# Substitutions in a minibinder against an XRE family regulator

The target was a transcriptional regulator from Chitinophagaceae, a member of the XRE family with a cupin sensor. The sequence used may represent only one domain of the protein.

Target sequence: MENDIILQIGNRIREKRKEGNVTLQELADSAGVSKGLISQIENNRTVPSLPVLLNIIKALQVDLNAFFDNLDAGKDNEPVLIKAGEGKAIKKEYSNGSHYHRIISFRHNGRLVDVVLYRQEKGARRGMVSTNAIEYNYMLRGKMQYEIEGKTYILEEGDSFHYDARKPHLTRCLEGKDCLMLVIYFFEEEA

The starting minibinder had 64 residues, arranged as two helices joined by a loop.

Starting binder sequence: MSEEQKRVLRLLALYLEPRRYYHEIDRRHGDLSEEEIEEFERQMREGKEEYRELVERFEREARQ

The predicted pose of the binder on its target:
């Protein structure tokens, strides 16, 4: 699977850094990046650009061929387990009370798929948006109002909602508790 | 070019393409600012250029 090489590279950076008794700060300084970025890369929270990756390898003073020795692109179709609370918080239009947590993203048959846990604070609403995707939503907690093309749809716990997100839409978390939804985006292919 | 060098290039090529998925998803969501989009495009141009330079370096080493 394509994500396996990304995980292996982050792990290899950490491995080689620790073998050399190099701190995160020392590696960051040598590679010309922030300590936070090194930590994110080692923990597979972000993907470095190729120039940054090569600078990190150079700063580790490891031969390029040796750094990649025994790394494997992985096998397609290997299962991926995401534990509760793992994944990436996504910053979007800082907070009209909306919080996004990406569980996993992958490509299947050429189509990008993004799986997100979406929480909207009680009483909050999100302004008009559109996304170049088809959405499937499963309501986990609370009561959510969608408005799409002048029509209103109310989602209660256990409801599913499948719609063309390219149509402008907005949401409002109704009543006295936070709304929590599983959202799956199926993106359209671009030329 | 040695078999090890070819393998490194194949892995780096896969690394470049698969890694773009996260940025592409954020772009498709419309979640990237104009500055973030410009930075992403800069990184892609630089990455492709670094890859080409690495290929040229490995080719020179193979001729020695």

The site on the target had two parts. One was a largely helical, hydrophobic surface that included Ile6, Leu50, Leu64 and Phe68. The other lay on strands, where Leu112, Tyr185 and Phe187 mixed with the charged Lys92, Arg102 and Asp114. The binder's first helix ran across both parts, while its second lay against the helical one.

Each mutant was compared with the template, meaning the best design up to that point. All structures and effects described here were computed, and none was confirmed by experiment.

## Tyr15Ile

The predicted effect of Tyr15Ile was neutral, so the starting design remained the template. From the first helix, the tyrosine had touched target Ile6, Ile9, Val47, Pro48 and Leu53 and hydrogen-bonded to the Pro48 backbone. The smaller isoleucine reached only Ile9. Binder Leu11 and Leu12, however, picked up target Ile5 and Leu50 respectively, and this hydrophobic packing may have made up the difference.

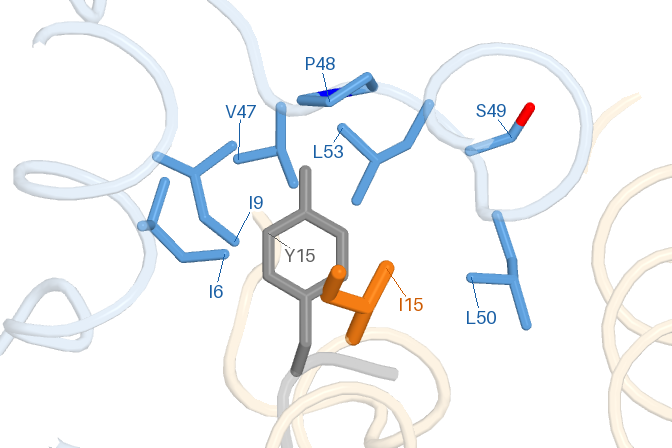
Tyr15Ile near target Ile6, Ile9, Val47, Pro48 and Leu53, with the old side chain in gray, the new one in orange and target residues in blue. The close-ups each come from a single predicted structure, whose polar contacts are dashed; the discussion ignores those that don't recur across predictions.

## His29Leu

His29Leu was expected to hurt and was set aside. At the end of the first helix, the histidine had hydrogen-bonded to target Asp114 while resting against Tyr185 and Phe187. The mutant could not be placed reliably on the target, so its contacts were unknown. Leucine offers neither a hydrogen-bonding side chain nor an aromatic ring, which plausibly made it a poor match for this mixed surface.

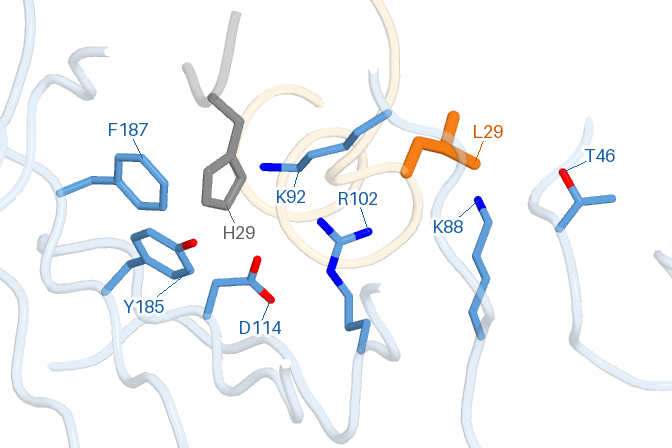
His29Leu laid onto the template's pose, with target residues including Asp114, Tyr185 and Phe187.

## Pro18Thr

Pro18Thr had a large positive predicted effect, and this mutant became the template. Proline had only grazed target Ile6, whereas threonine packed against it. Along the same helix, binder Leu11 met target Leu71, Leu14 met target Ile5, and Tyr22 hydrogen-bonded to target Asp4. Some packing on target Leu112 disappeared, as did the salt bridge from binder Asp31 to target Lys92.

Proline lacks the backbone amide hydrogen that a regular helix needs. Removing it from the middle of the first helix probably let that helix settle better against the target.

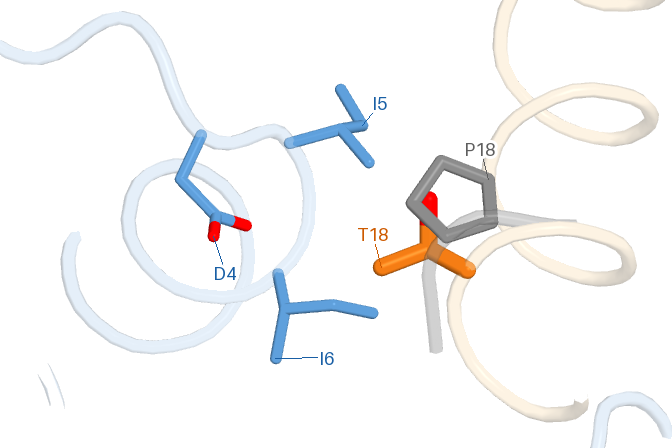
Pro18Thr beside target Asp4, Ile5 and Ile6.

## Arg20Trp

Arg20Trp was expected to make little difference and was not kept. The arginine, in the first helix, had made no consistent contact with the target, and even the bulky tryptophan only brushed target Arg107 and Leu112. The position seemed too peripheral for a large ring to bury much surface.

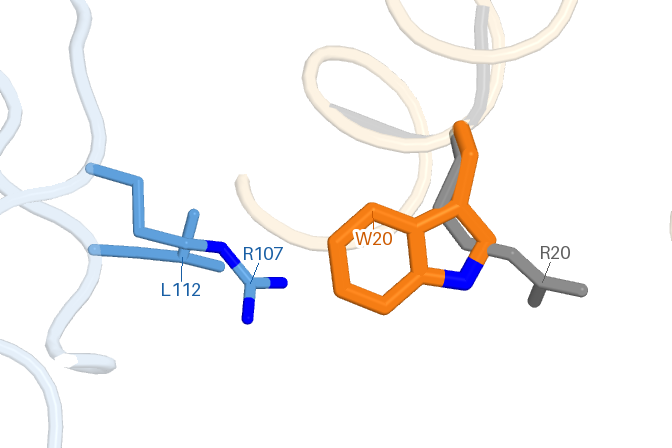
Arg20Trp with target Arg107 and Leu112.

## Tyr21Phe

The predicted effect of Tyr21Phe was positive, and it joined Thr18 in the template. Before the substitution, this first-helix tyrosine had contacted target Arg102, Leu112, Asp114 and Phe187, with a hydrogen bond to Asp114. Phenylalanine kept Leu112 but otherwise lay against Ser105 and Phe106. Binder Arg28 also gained a salt bridge to target Glu190, while binder Asp26 lost one to target Lys92.

With no hydroxyl needing a polar partner, the ring may have been free to take a more favorable position.

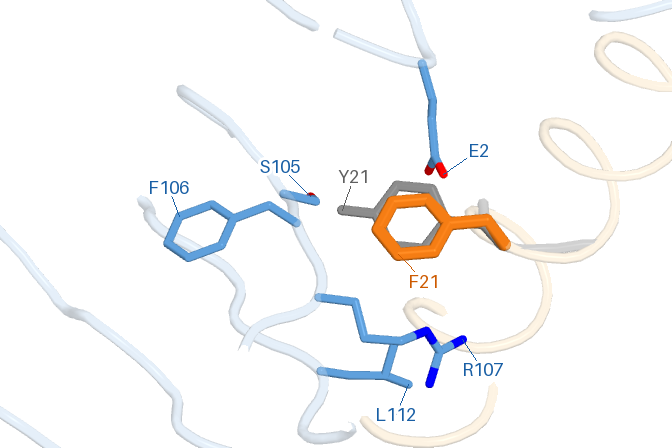
Tyr21Phe near target Ser105, Phe106, Arg107 and Leu112.

## Thr18Ser

Thr18Ser left the prediction essentially unchanged, and threonine stayed. Serine, which lacks threonine's methyl group, held on to target Ile6 but no longer reached Ile5. Tolerance of this loss supported the idea that the earlier gain came mostly from removing proline.

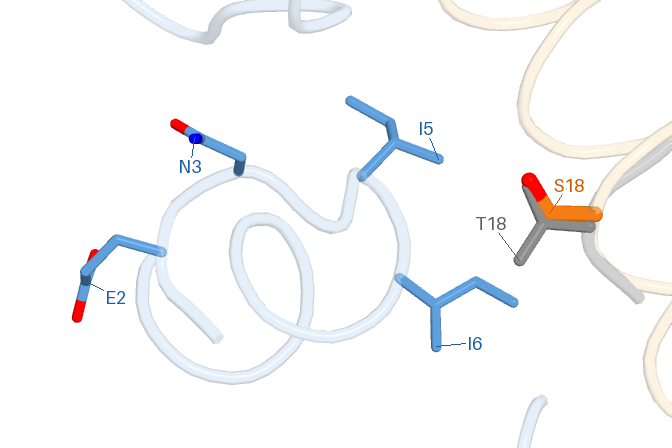
Thr18Ser with target Glu2, Asn3, Ile5 and Ile6.

## Gln43Trp

Gln43Trp was expected neither to help nor to hurt, and the template stood. In the second helix, glutamine had touched target Ser49. Tryptophan retained that contact and added packing and hydrogen bonding at Val47 and Pro48, with the bonds going to their backbone. Meanwhile, binder Tyr15 and Leu16 lost contact with target Leu50, so the local gains may have been paid for along the first helix.

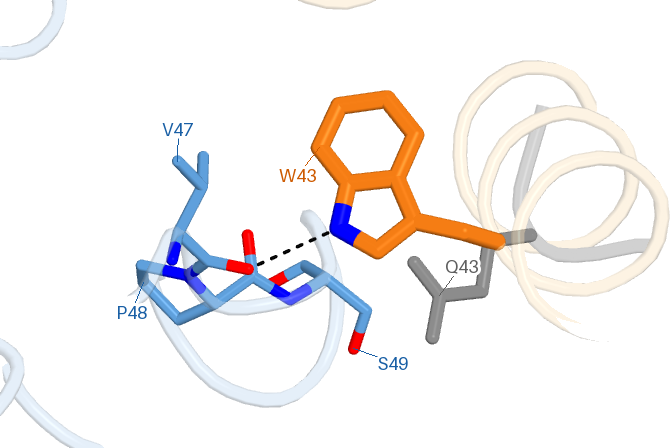
Gln43Trp beside target Val47, Pro48 and Ser49.

## Glu50Gln

No clear effect was predicted for Glu50Gln, which was not carried forward. The second-helix glutamate had lain against target Leu50, Pro51 and Leu54, and glutamine still touched Pro51 and Leu54. The glutamate had formed no salt bridge with the target, which may explain why a neutral side chain of similar shape served about as well.

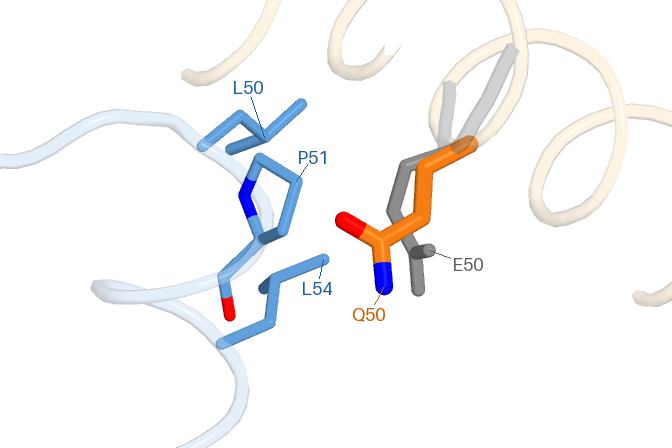
Binder Glu50Gln with target Leu50, Pro51 and Leu54.

## Asp31Ala

Asp31Ala had a neutral predicted effect and was left out. In the template, this loop aspartate only skimmed target Lys91 and Tyr94, and alanine made similarly faint contact with Lys91 and Lys92. The salt bridge that Asp31 had formed in the starting design was already gone, so there was apparently little to lose by removing the charge.

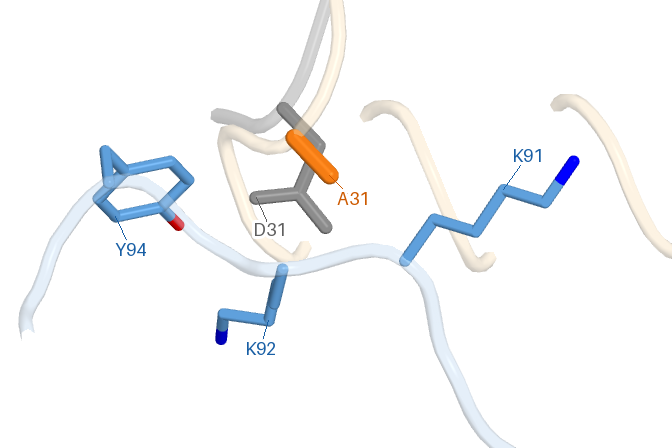
Asp31Ala near target Lys91, Lys92 and Tyr94.

## Arg19Met

With Arg19Met, the prediction held about level and the template was retained. The first-helix arginine had packed against target Val47 and hydrogen-bonded to the backbone of Val47 and Pro48. Methionine preserved the packing but not the bonds. Hydrogen bonds at an interface must compete with bonds to water, so these may have offered little net benefit.

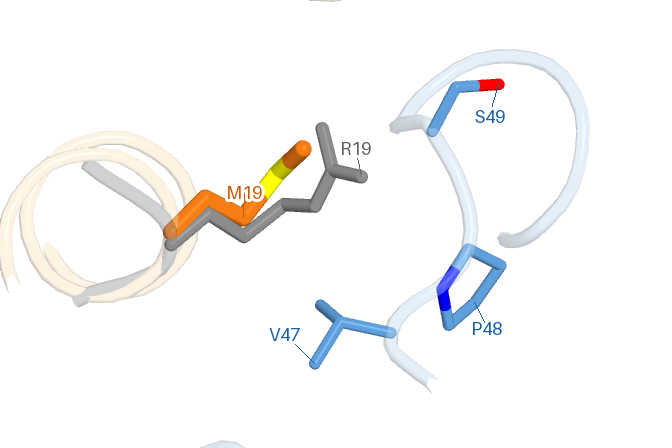
Arg19Met beside target Val47, Pro48 and Ser49.

## Arg19Ser

Arg19Ser was also predicted to be neutral, and arginine again stayed. Serine gave up the hydrogen bonds and most of the packing, making only light contact with target Ile6 and Val47. Together with the methionine mutant, this suggested that the side chain at position 19 contributed little, however well connected it looked.

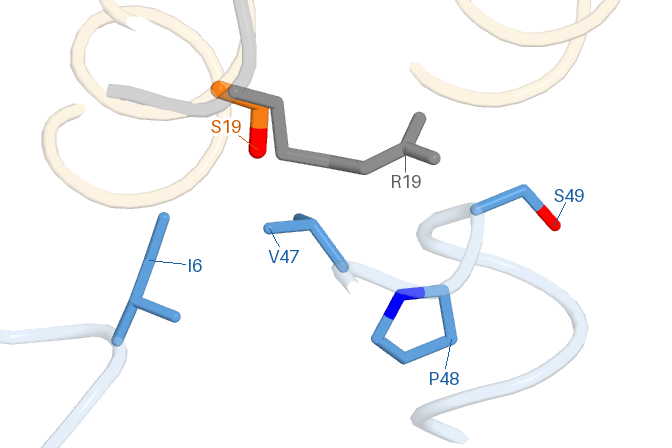
Arg19Ser with target Ile6, Val47, Pro48 and Ser49.

## Phe21Gln

The predicted effect of Phe21Gln was negative, so phenylalanine remained. Glutamine still touched target Leu112 but lost Ser105 and Phe106. A flexible, polar amide probably could not cover this patch as a flat, nonpolar ring did. That reading also fitted tyrosine, since both of the more polar residues ranked below phenylalanine here.

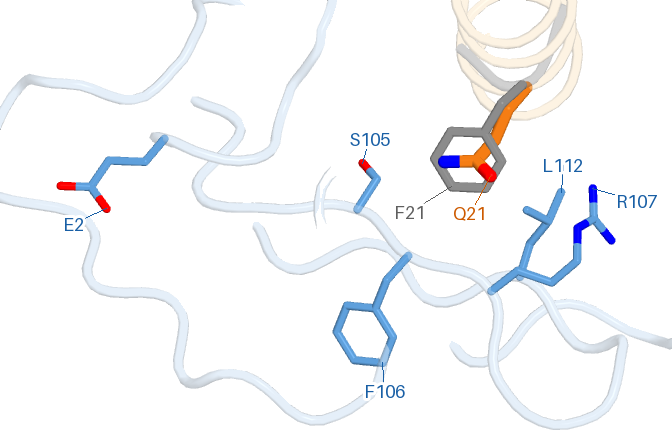
Phe21Gln near target Ser105, Phe106, Arg107 and Leu112.

## Asp31Trp

Asp31Trp was expected to help, and it entered the template. Where aspartate had hardly reached target Lys91 and Tyr94, tryptophan packed against Lys92 and Tyr100, and a backbone hydrogen bond linked it to Lys92. An indole ring can rest on both an aromatic neighbor and the hydrocarbon stem of a lysine. Because alanine had removed the same charge without benefit, the gain probably came from these new contacts.

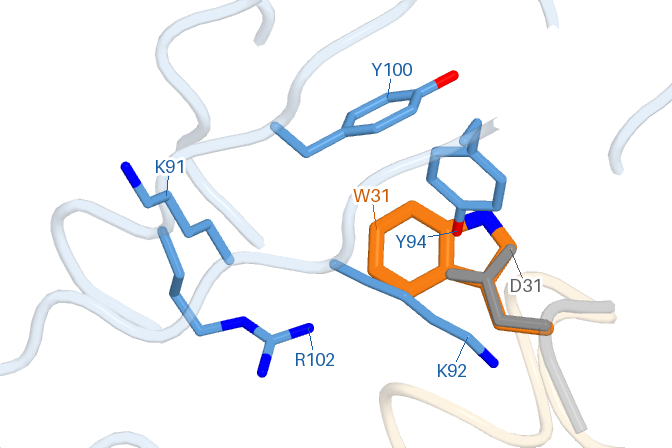
Asp31Trp with target Lys91, Lys92, Tyr94, Tyr100 and Arg102.

## Arg57Pro

Arg57Pro had a negative predicted effect and was dropped. The arginine, late in the second helix, had only grazed target Leu64, and proline made no consistent contact. Other losses appeared elsewhere: binder Glu4 left target Asn65, binder Glu50 left target Pro51, and binder Leu54 left target Leu64. Proline likely distorted the helix, allowing a marginal position to disturb the wider interface.

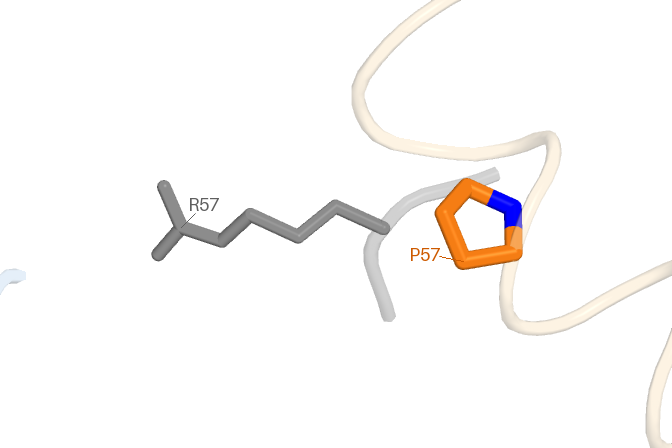
Arg57Pro, with no target residue near enough to be drawn.

## Leu16Met

Little change was expected from Leu16Met, and leucine was kept. Both side chains reached from the first helix to target Leu50. That target residue gained a contact with binder Leu12 and lost one with binder Glu50, consistent with an even exchange between hydrophobic residues of similar size.

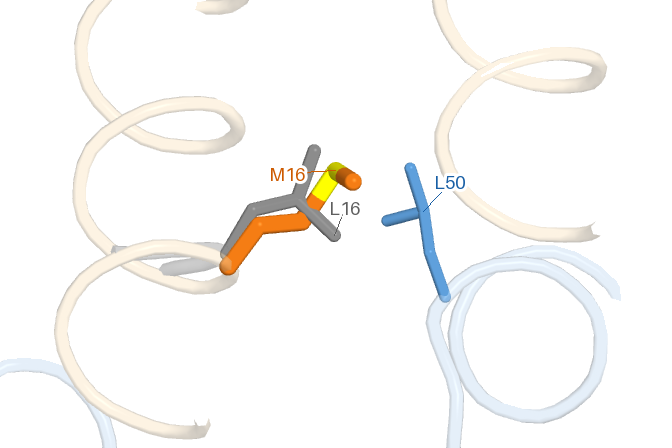
Leu16Met beside target Leu50.

## Tyr51Leu

Tyr51Leu came out neutral in the prediction and did not replace the template. At this second-helix position, tyrosine and leucine alike made only glancing contact with target Leu50. The interface therefore appeared to need neither the ring nor its hydroxyl.

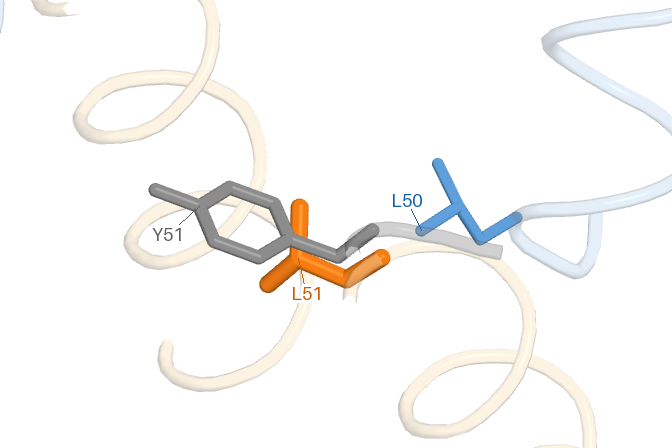
Tyr51Leu with target Leu50.

## Arg7Lys

Arg7Lys had no appreciable predicted effect, so arginine remained. Near the start of the first helix, it had hydrogen-bonded to the backbone of target Phe68 and Leu71 and leaned on Asp69. Lysine kept only the bond to Leu71, while binder Leu11 gained packing on that same residue. Another long, positively charged hydrogen-bond donor seemed to be sufficient.

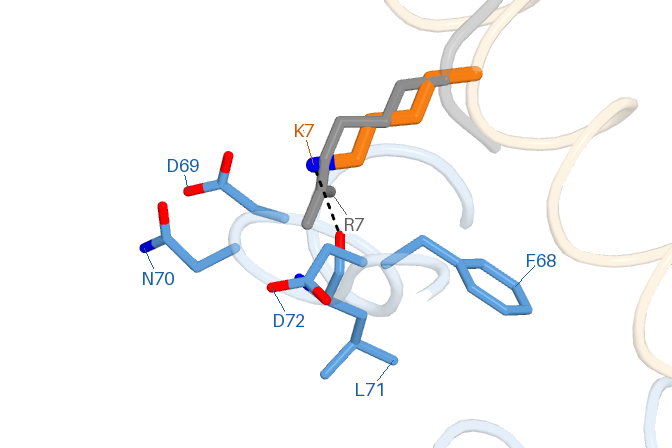
Arg7Lys near target Phe68, Asp69 and Leu71.

## The final design

The best design combined Pro18Thr, Tyr21Phe and Asp31Trp. It ranked far above the starting design, and its interface was predicted with confidence.

Final binder sequence: MSEEQKRVLRLLALYLETRRFYHEIDRRHGWLSEEEIEEFERQMREGKEEYRELVERFEREARQ

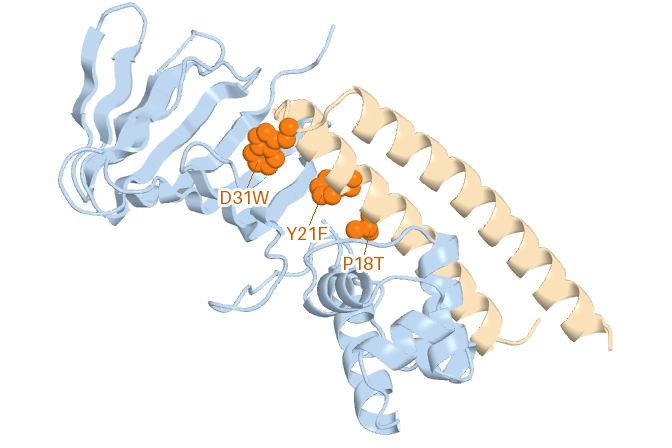
The whole final complex, with the target in pale blue, the binder in pale orange and the side chains of binder Thr18, Phe21 and Trp31 as orange spheres.

## What this target wants from a binder

The predictions favored an uninterrupted first helix spanning both parts of the site. On the helical part, binder Val8, Leu11 and Leu12 gathered around target Phe68, though none was substituted to test its importance. Hydrophobic replacements were tolerated at binder positions 15 and 16, and either threonine or serine suited position 18, beside target Ile6.

Side-chain identity mattered more over the strands. There the predictions favored a nonpolar aromatic ring at binder position 21, against target Phe106 and Leu112; histidine at 29, bonded to target Asp114 beside Tyr185 and Phe187; and tryptophan at 31, against target Lys92 and Tyr100. The substitutions tried at binder positions 7, 19, 20, 43, 50 and 51 changed little, even when they added or removed visible contacts.

The choices to avoid, according to the predictions, were proline at helical positions 18 and 57, a polar side chain in place of Phe21, and leucine in place of the hydrogen-bonding His29.